# Shaping a minibinder against a YbaB/EbfC protein

The target is a YbaB/EbfC DNA-binding family protein from Pseudonocardia, possibly one domain of it.

Target sequence: MSDATDHEAYYARRLDESFDQLEQERARVGEVSRVWKEEQTTVVAKDRSFTMTFDGRGDLTDLSFHGTRYRSLAPTELAHLIVATLQSGRLQALERTAAIVQEGGGADGLDLVGLATGKVDPAEMIESLMGSMFAEMGVEDPTRGERRGR

The binder is a 70-residue minibinder with three helices.

Starting design: MDPSPRFRDLLDPIRATAEAALRNIRENLEAAKRYLHRNPDGKRYIIEALRKHRADDRLLAFLGSPPDRS

The site includes a long target helix near the N-terminus, with exposed Y11, L15 and F19 among charged residues, and a largely hydrophobic surface running from W36 and V101 past flexible-looking loops to M137. Binder helix 1 spans both regions, helix 2 lies along the N-terminal helix, and helix 3 sits near target F134.

Nothing here is measured: the structures are predictions, and each outcome comes from a computed score for the interface. Every mutant is built from and compared with the baseline, the best design so far. Changes always refer to the binder.

## E19->D + A21->E

By the score, E19->D + A21->E is far inferior to the starting design. In helix 1, E19 originally rests on target L129, and A21 fits against target Q21 and L22. The mutant cannot be placed reliably, so its contacts are unknown. A bulky, charged glutamate may suit alanine's space poorly.

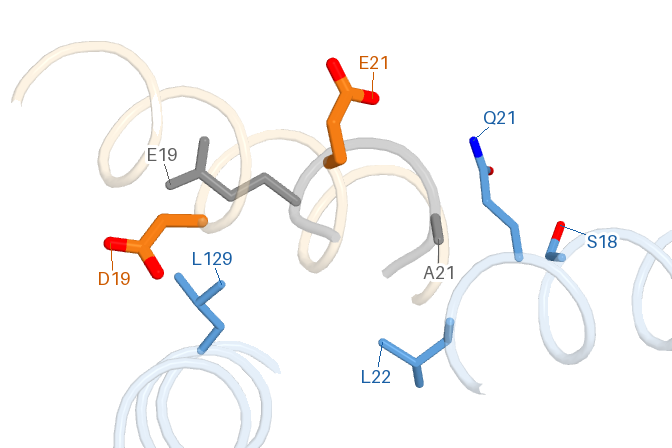
A21->E + E19->D laid onto the baseline pose near target Q21, L22 and L129, with old side chains gray, new ones orange and target residues blue. Here and below, any dashes link polar atoms that lie close in one sampled model; the discussion ignores those that don't recur across predictions.

## L10->I + A49->P + L50->V + F62->W

L10->I + A49->P + L50->V + F62->W proves far inferior, with no dependable binding mode. All four original residues touch the target: L10 at T97 and L115, A49 at A12, L50 at F19, and F62 at M137 and V139. Proline could disrupt helix 2, though its effect is not isolated.

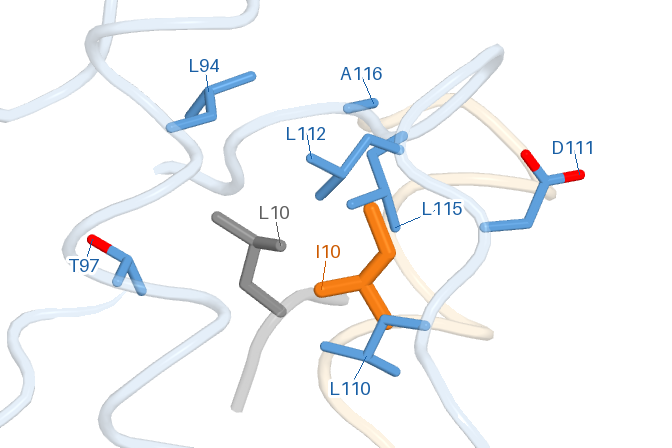
L10->I laid onto the baseline pose near target T97 and L115.

## P5->K + A32->F + Y35->K + L50->V

The score puts P5->K + A32->F + Y35->K + L50->V far below the baseline, and the placement is uncertain. Loop residue P5 has no steady contact to lose, but A32 and Y35 in helix 1 both meet target Y11, and Y35 hydrogen-bonds to the target A4 backbone. Phenylalanine may crowd this patch while lysine removes an aromatic partner. Valine also shortens the side chain facing target F19.

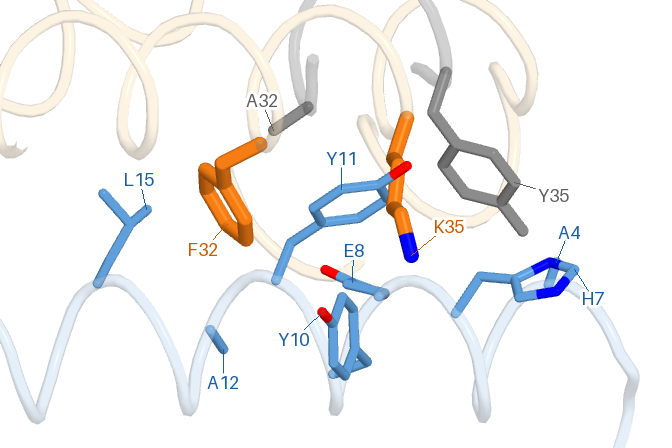
Y35->K + A32->F laid onto the baseline pose near target A4, H7 and Y11.

## L29->F + A31->F + R44->S + A49->L

L29->F + A31->F + R44->S + A49->L is also far inferior and yields no trustworthy pose. Binder L29, A31 and A49 originally touch target L15, Y11 and A12, respectively, while R44 has no lasting partner. Enlarging three side chains against one helix plausibly overfills the interface.

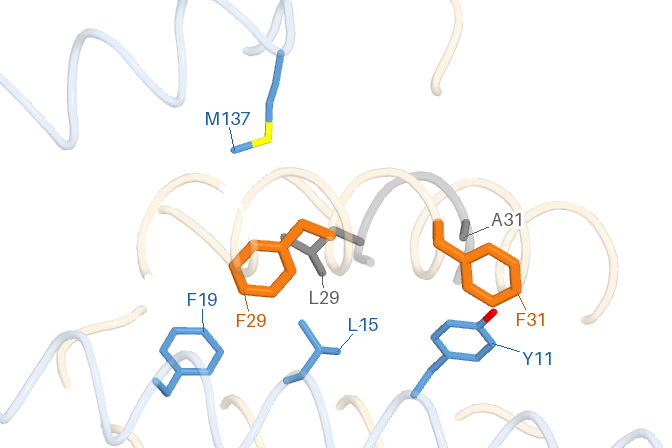
L29->F + A31->F near target Y11 and L15.

## L11->F + E19->P + N28->E + A55->V

With L11->F + E19->P + N28->E + A55->V, the mutant is inferior by the score. The binder shifts, and position 11 leaves target V32, W36, P122 and M125 for L112 and V113. Binder P19 loses target L129 and may distort helix 1. Binder E28 gains a salt bridge to target R14, and V55 keeps target F19, but these evidently do not compensate.

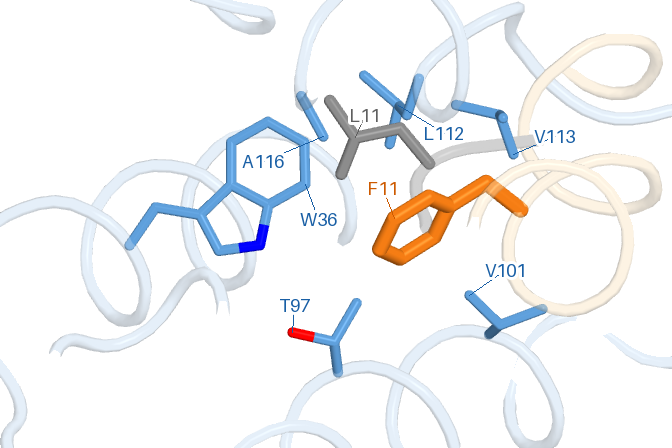
L11->F near target W36, L112 and V113, with the old binder laid onto the new pose.

## A18->H + N24->T + I46->M + K52->N

A18->H + N24->T + I46->M + K52->N comes out far inferior, without a reliable pose. In the baseline, A18 sits against target E25 and I126, N24 grazes target S18, and I46 meets target Y11. Asparagine cannot reproduce the salt bridge from K52 to target D16, and histidine may be too polar beside I126; neither explanation is tested alone.

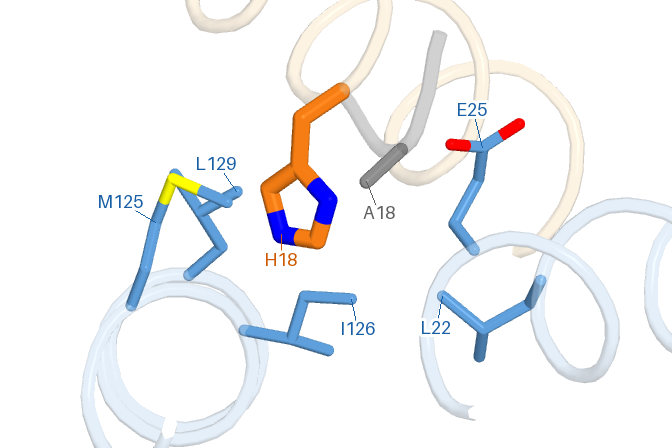
A18->H laid onto the baseline pose near target E25 and I126.

## I14->L + T17->R

I14->L + T17->R is far superior by the score and becomes the baseline. In helix 1, T17 only rests against target Q21 and E25. Arginine forms a salt bridge with E25 and hydrogen-bonds to the backbone of target V101 and G105, despite like-charged target R28 nearby. Binder L14 keeps target V29 and V101 but loses other contacts. Arginine's reach and polar bonds offer a likely explanation, although leucine may contribute.

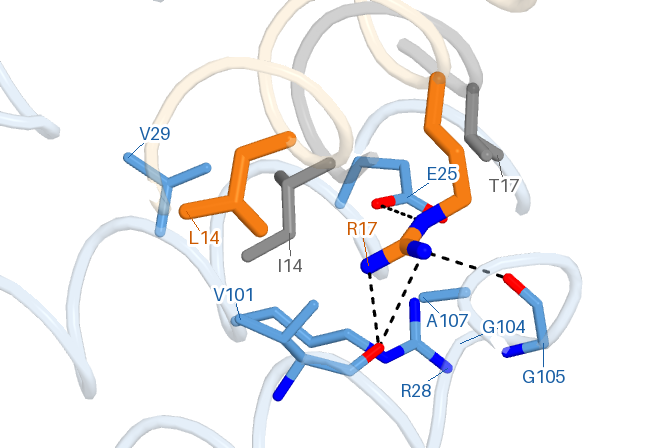
I14->L + T17->R near target E25, R28, V29, V101 and G105.

## L10->V + P13->Y + Y45->T + A49->V

The score rates L10->V + P13->Y + Y45->T + A49->V superior, so all four changes carry forward. Where proline only touches target V101, Y13 adds packing on target G105 and A107 and hydrogen bonds to the V101 and G105 backbone. Binder V10 keeps its neighbors and adds target T117. In helix 2, T45 makes a side-chain hydrogen bond to target E8, and V49 extends from target A12 to L15 and D16. The gain may be shared between both ends of the site.

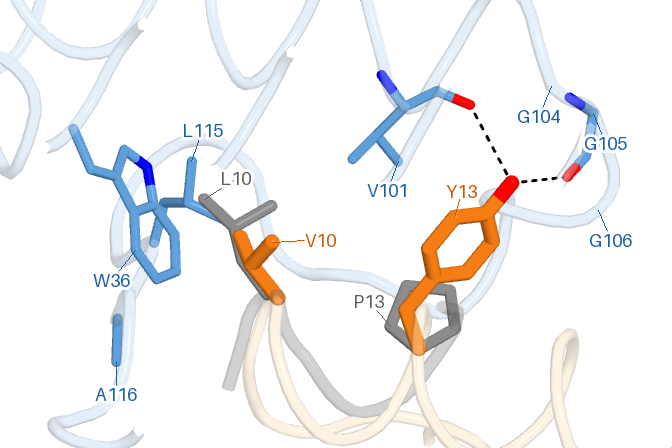
L10->V + P13->Y near target W36, V101, G105 and L115.

## T45->H + R58->N

T45->H + R58->N is about level with the baseline, which stays. Histidine loses threonine's side-chain hydrogen bond to target E8 but keeps the backbone one. In helix 3, N58 trades target F134 and V139 for P142 and removes a positive charge near target R144. Gains and losses may cancel.

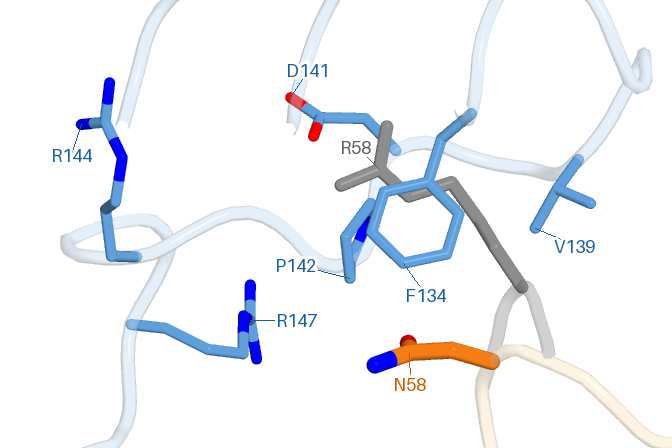
R58->N near target F134, V139, P142 and R144.

## F7->H + R8->P + R17->F + V49->A

For F7->H + R8->P + R17->F + V49->A, the score is inferior. Phenylalanine 17 still packs against target E25 but cannot supply arginine's salt bridge or hydrogen bonds, and binder Y13 loses its bonds to the target backbone too. Binder A49 gives up target L15 and D16, while the lightly engaged loop positions 7 and 8 move toward target G114. The lost polar network is a plausible cause.

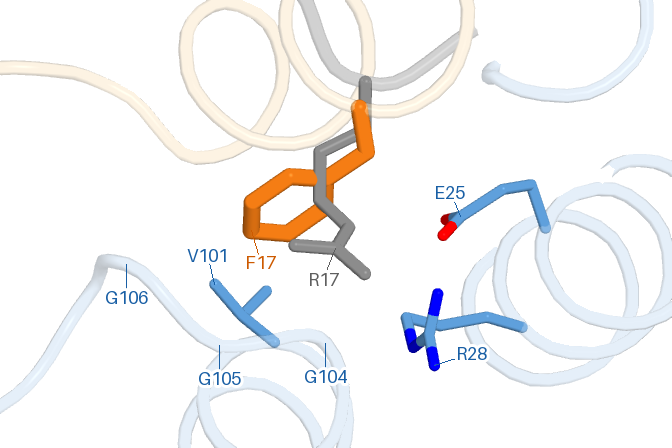
R17->F near target E25, V101, G104 and G105.

## R15->K + A18->L

R15->K + A18->L makes no clear difference and is not kept. Both helix 1 positions add target L129 to their existing partners, M125 and I126 respectively, while binder L14 loses target P122. There seems to be room for leucine at 18, without an evident benefit.

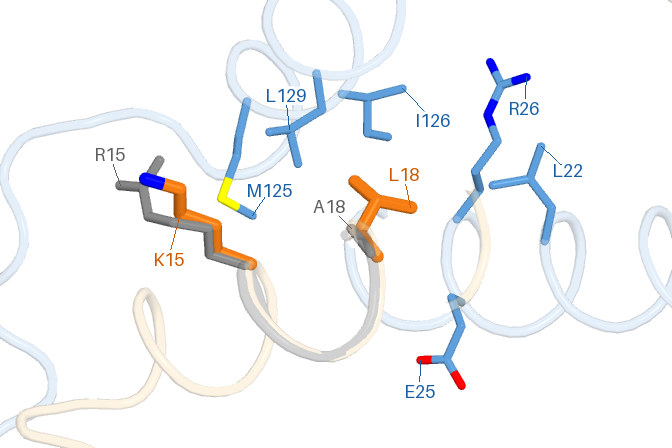
A18->L + R15->K near target M125, I126 and L129.

## L11->V + L59->Y

L11->V + L59->Y is superior by the score and gives a new baseline. Valine leaves target P122 and M125, keeps V120, and adds W36, G118 and a backbone hydrogen bond with T117. A shorter side chain may let the start of helix 1 approach that loop. In helix 3, Y59 keeps target F19 and F134 and adds M133, a suitable setting for an aromatic ring. Either change could account for the gain.

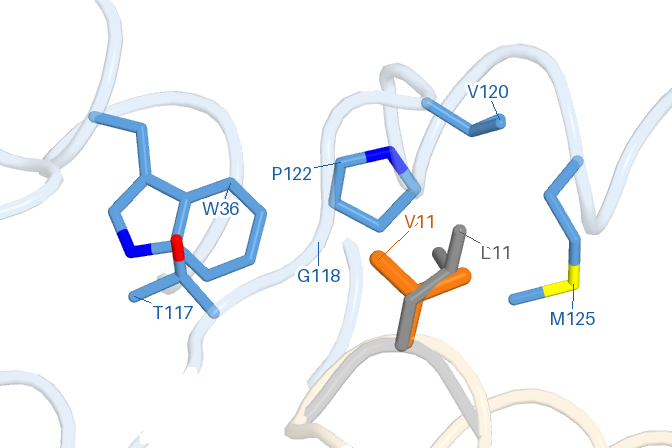
L11->V near target W36, T117, G118 and V120.

## F7->Y + A31->S

The score barely distinguishes F7->Y + A31->S from the baseline, which stands. Each change adds a hydroxyl without finding a new partner: position 7 still meets target G109 and L110, and position 31 still meets target Y11.

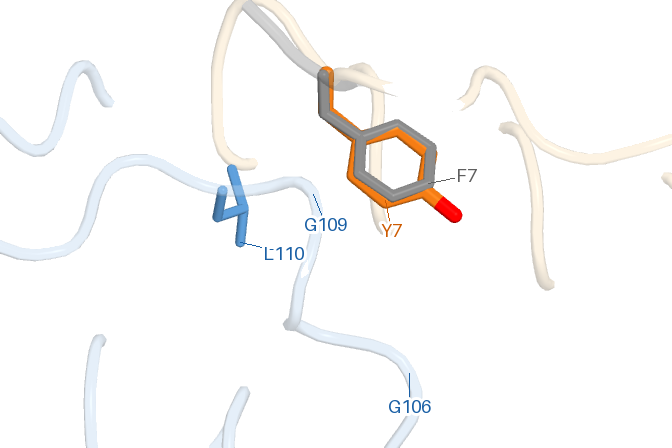
F7->Y near target G109 and L110.

## A21->K + H53->N

A21->K + H53->N is inferior by the score. In helix 2, H53 hydrogen-bonds to target D16 and E23, whereas the shorter asparagine keeps D16 and the F19 packing but loses D20 and E23. Binder K21 retains alanine's neighbors. Reduced reach along this acidic stretch may matter, though lysine could also be costly.

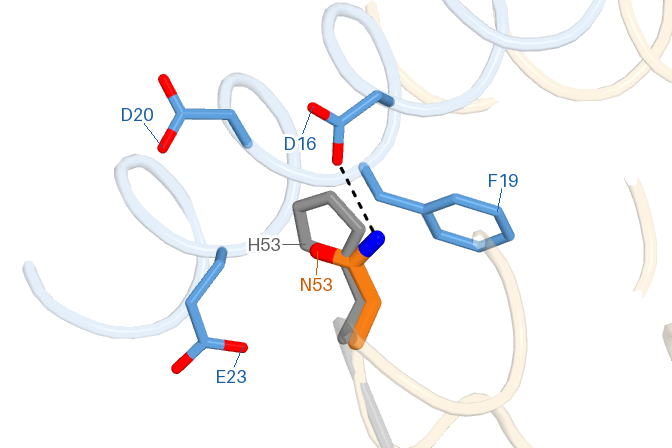
H53->N near target D16, F19, D20 and E23.

## V10->R + E19->K + I25->V + H53->Y

V10->R + E19->K + I25->V + H53->Y also ranks as inferior. Arginine gains hydrogen bonds to target T97 and nearby backbone but loses target W36, placing a charge in a largely hydrophobic spot. Binder Y53 keeps target D16 but, like asparagine, loses E23. Binder K19 and V25 keep their partners. New hydrogen bonds apparently need not outweigh lost contacts.

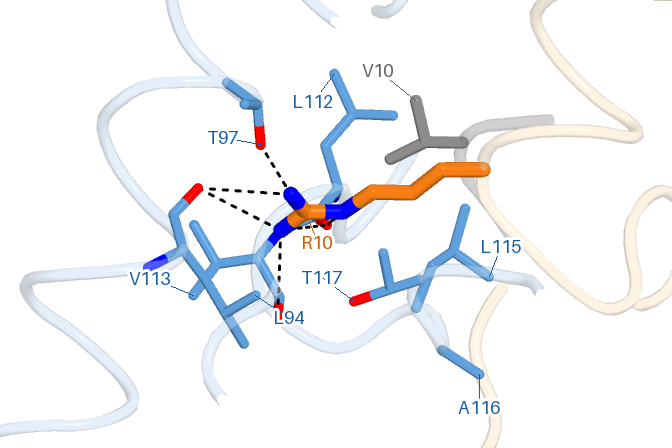
V10->R near target L94, T97, L112 and V113.

## I25->V + I46->V + A55->I + A61->K

The score finds I25->V + I46->V + A55->I + A61->K inferior. Binder V25 still meets target S18, F19 and L22, and I55 still meets F19. Binder V46 loses target A12, K61 loses a faint touch on target V139, and N28 loses its bond to the target R14 backbone. The smaller valines may pack more loosely, but the contacts explain little.

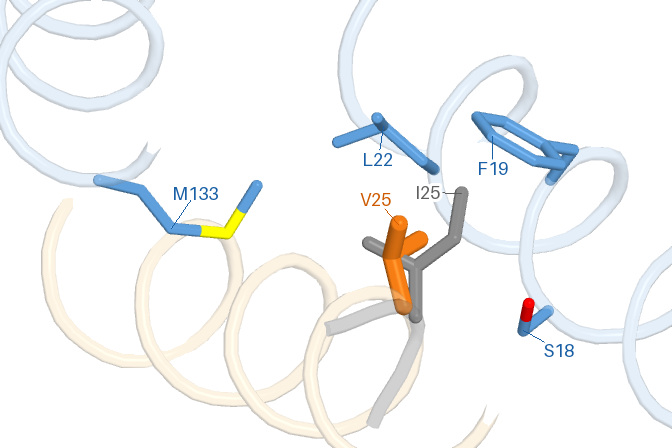
I25->V near target S18, F19 and L22.

## R26->Y + R44->K + T45->S + I46->M

R26->Y + R44->K + T45->S + I46->M scores about the same and is set aside. Binder Y26 keeps target M137 but loses M133 and the salt bridge to E136. Flexible M46 spreads from target A12 to E8, Y11 and L15, perhaps offsetting that loss. Binder S45 retains the hydrogen bond to target E8, and position 44 remains unengaged.

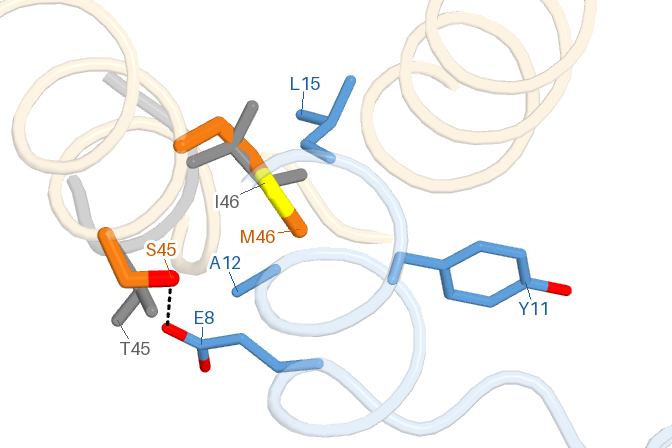
I46->M + T45->S near target E8, Y11, A12 and L15.

## D9->W + I46->L

D9->W + I46->L is far inferior by the score. Just before helix 1, D9 lies against target A116, T117 and G118. Tryptophan meets target V101 instead, and binder R6, F7 and V11 each lose a target loop contact. Since L46 keeps target A12 and adds Y11, position 9 is the likelier cause.

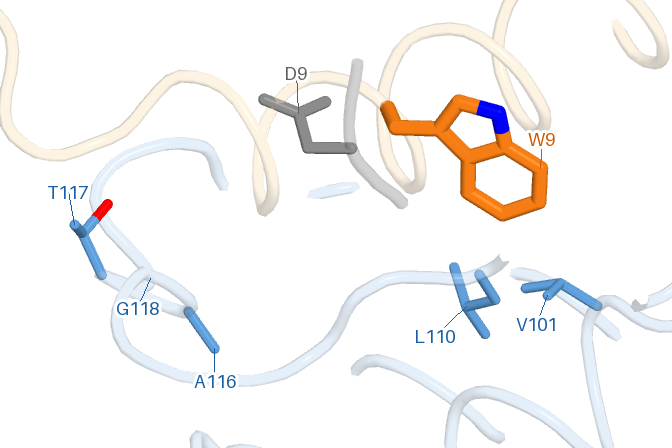
D9->W near target V101, A116, T117 and G118.

## D9->Q + I46->A

D9->Q + I46->A likewise proves far inferior. Glutamine leaves target A116, T117 and G118 to hydrogen-bond with the target D111 backbone, and the same neighboring loop contacts disappear. Binder A46 only grazes target L15. Two different replacements disturbing one loop suggest that short, acidic D9 helps organize it, although position 46 changes both times.

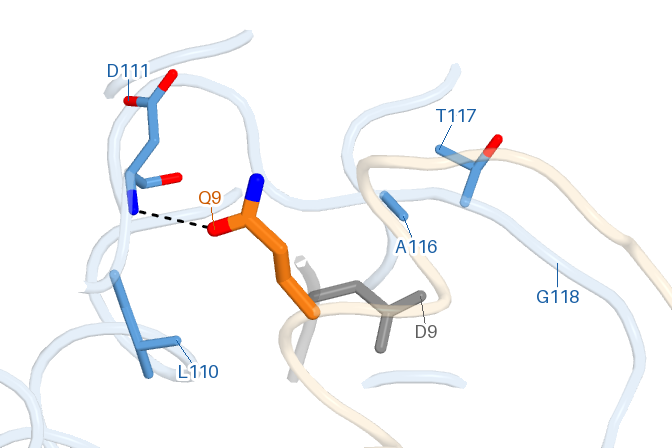
D9->Q near target D111, A116, T117 and G118.

## The best design

The best design carries L10->V + L11->V + P13->Y + I14->L + T17->R + Y45->T + A49->V + L59->Y. It is far superior to the start by the score, with a confidently predicted interface.

Final sequence: MDPSPRFRDVVDYLRARAEAALRNIRENLEAAKRYLHRNPDGKRTIIEVLRKHRADDRYLAFLGSPPDRS

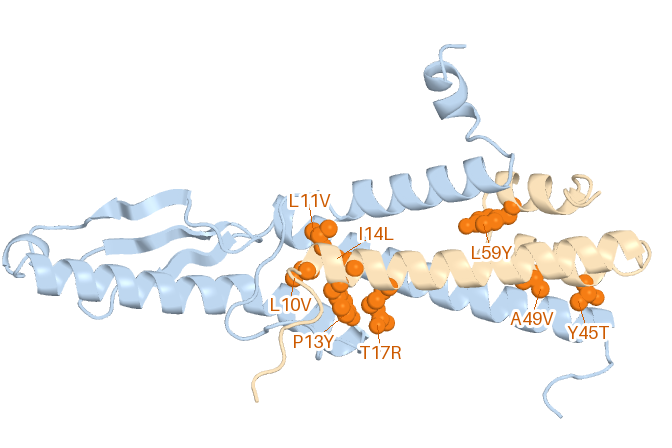
The whole final complex, with the target pale blue, the binder pale orange and side chains that differ from the start shown as orange spheres.

## What this target wants from a binder

These preferences are inferred from combined changes. Around the start of binder helix 1, the predictions favor aspartate at 9 and compact hydrophobic residues at 10 and 11, against target W36 and the loop around T117. Further along, they favor leucine at 14, with tyrosine at 13 and arginine at 17 bonding to the target backbone near G105. Arginine also pairs with target E25.

Along the target's N-terminal helix, the favored binder keeps small residues at 21 and 31, isoleucine at 25, valine at 49, and K52 and H53 facing target D16 and E23. Tyrosine at 59 bridges target F19, M133 and F134. Binder positions 15, 45 and 58 appear more tolerant.

The predictions argue against replacing binder D9, R17 or H53, introducing prolines within helices, putting a charge at 10 or a bulky ring at 11, and enlarging several side chains at once against target Y11 and L15.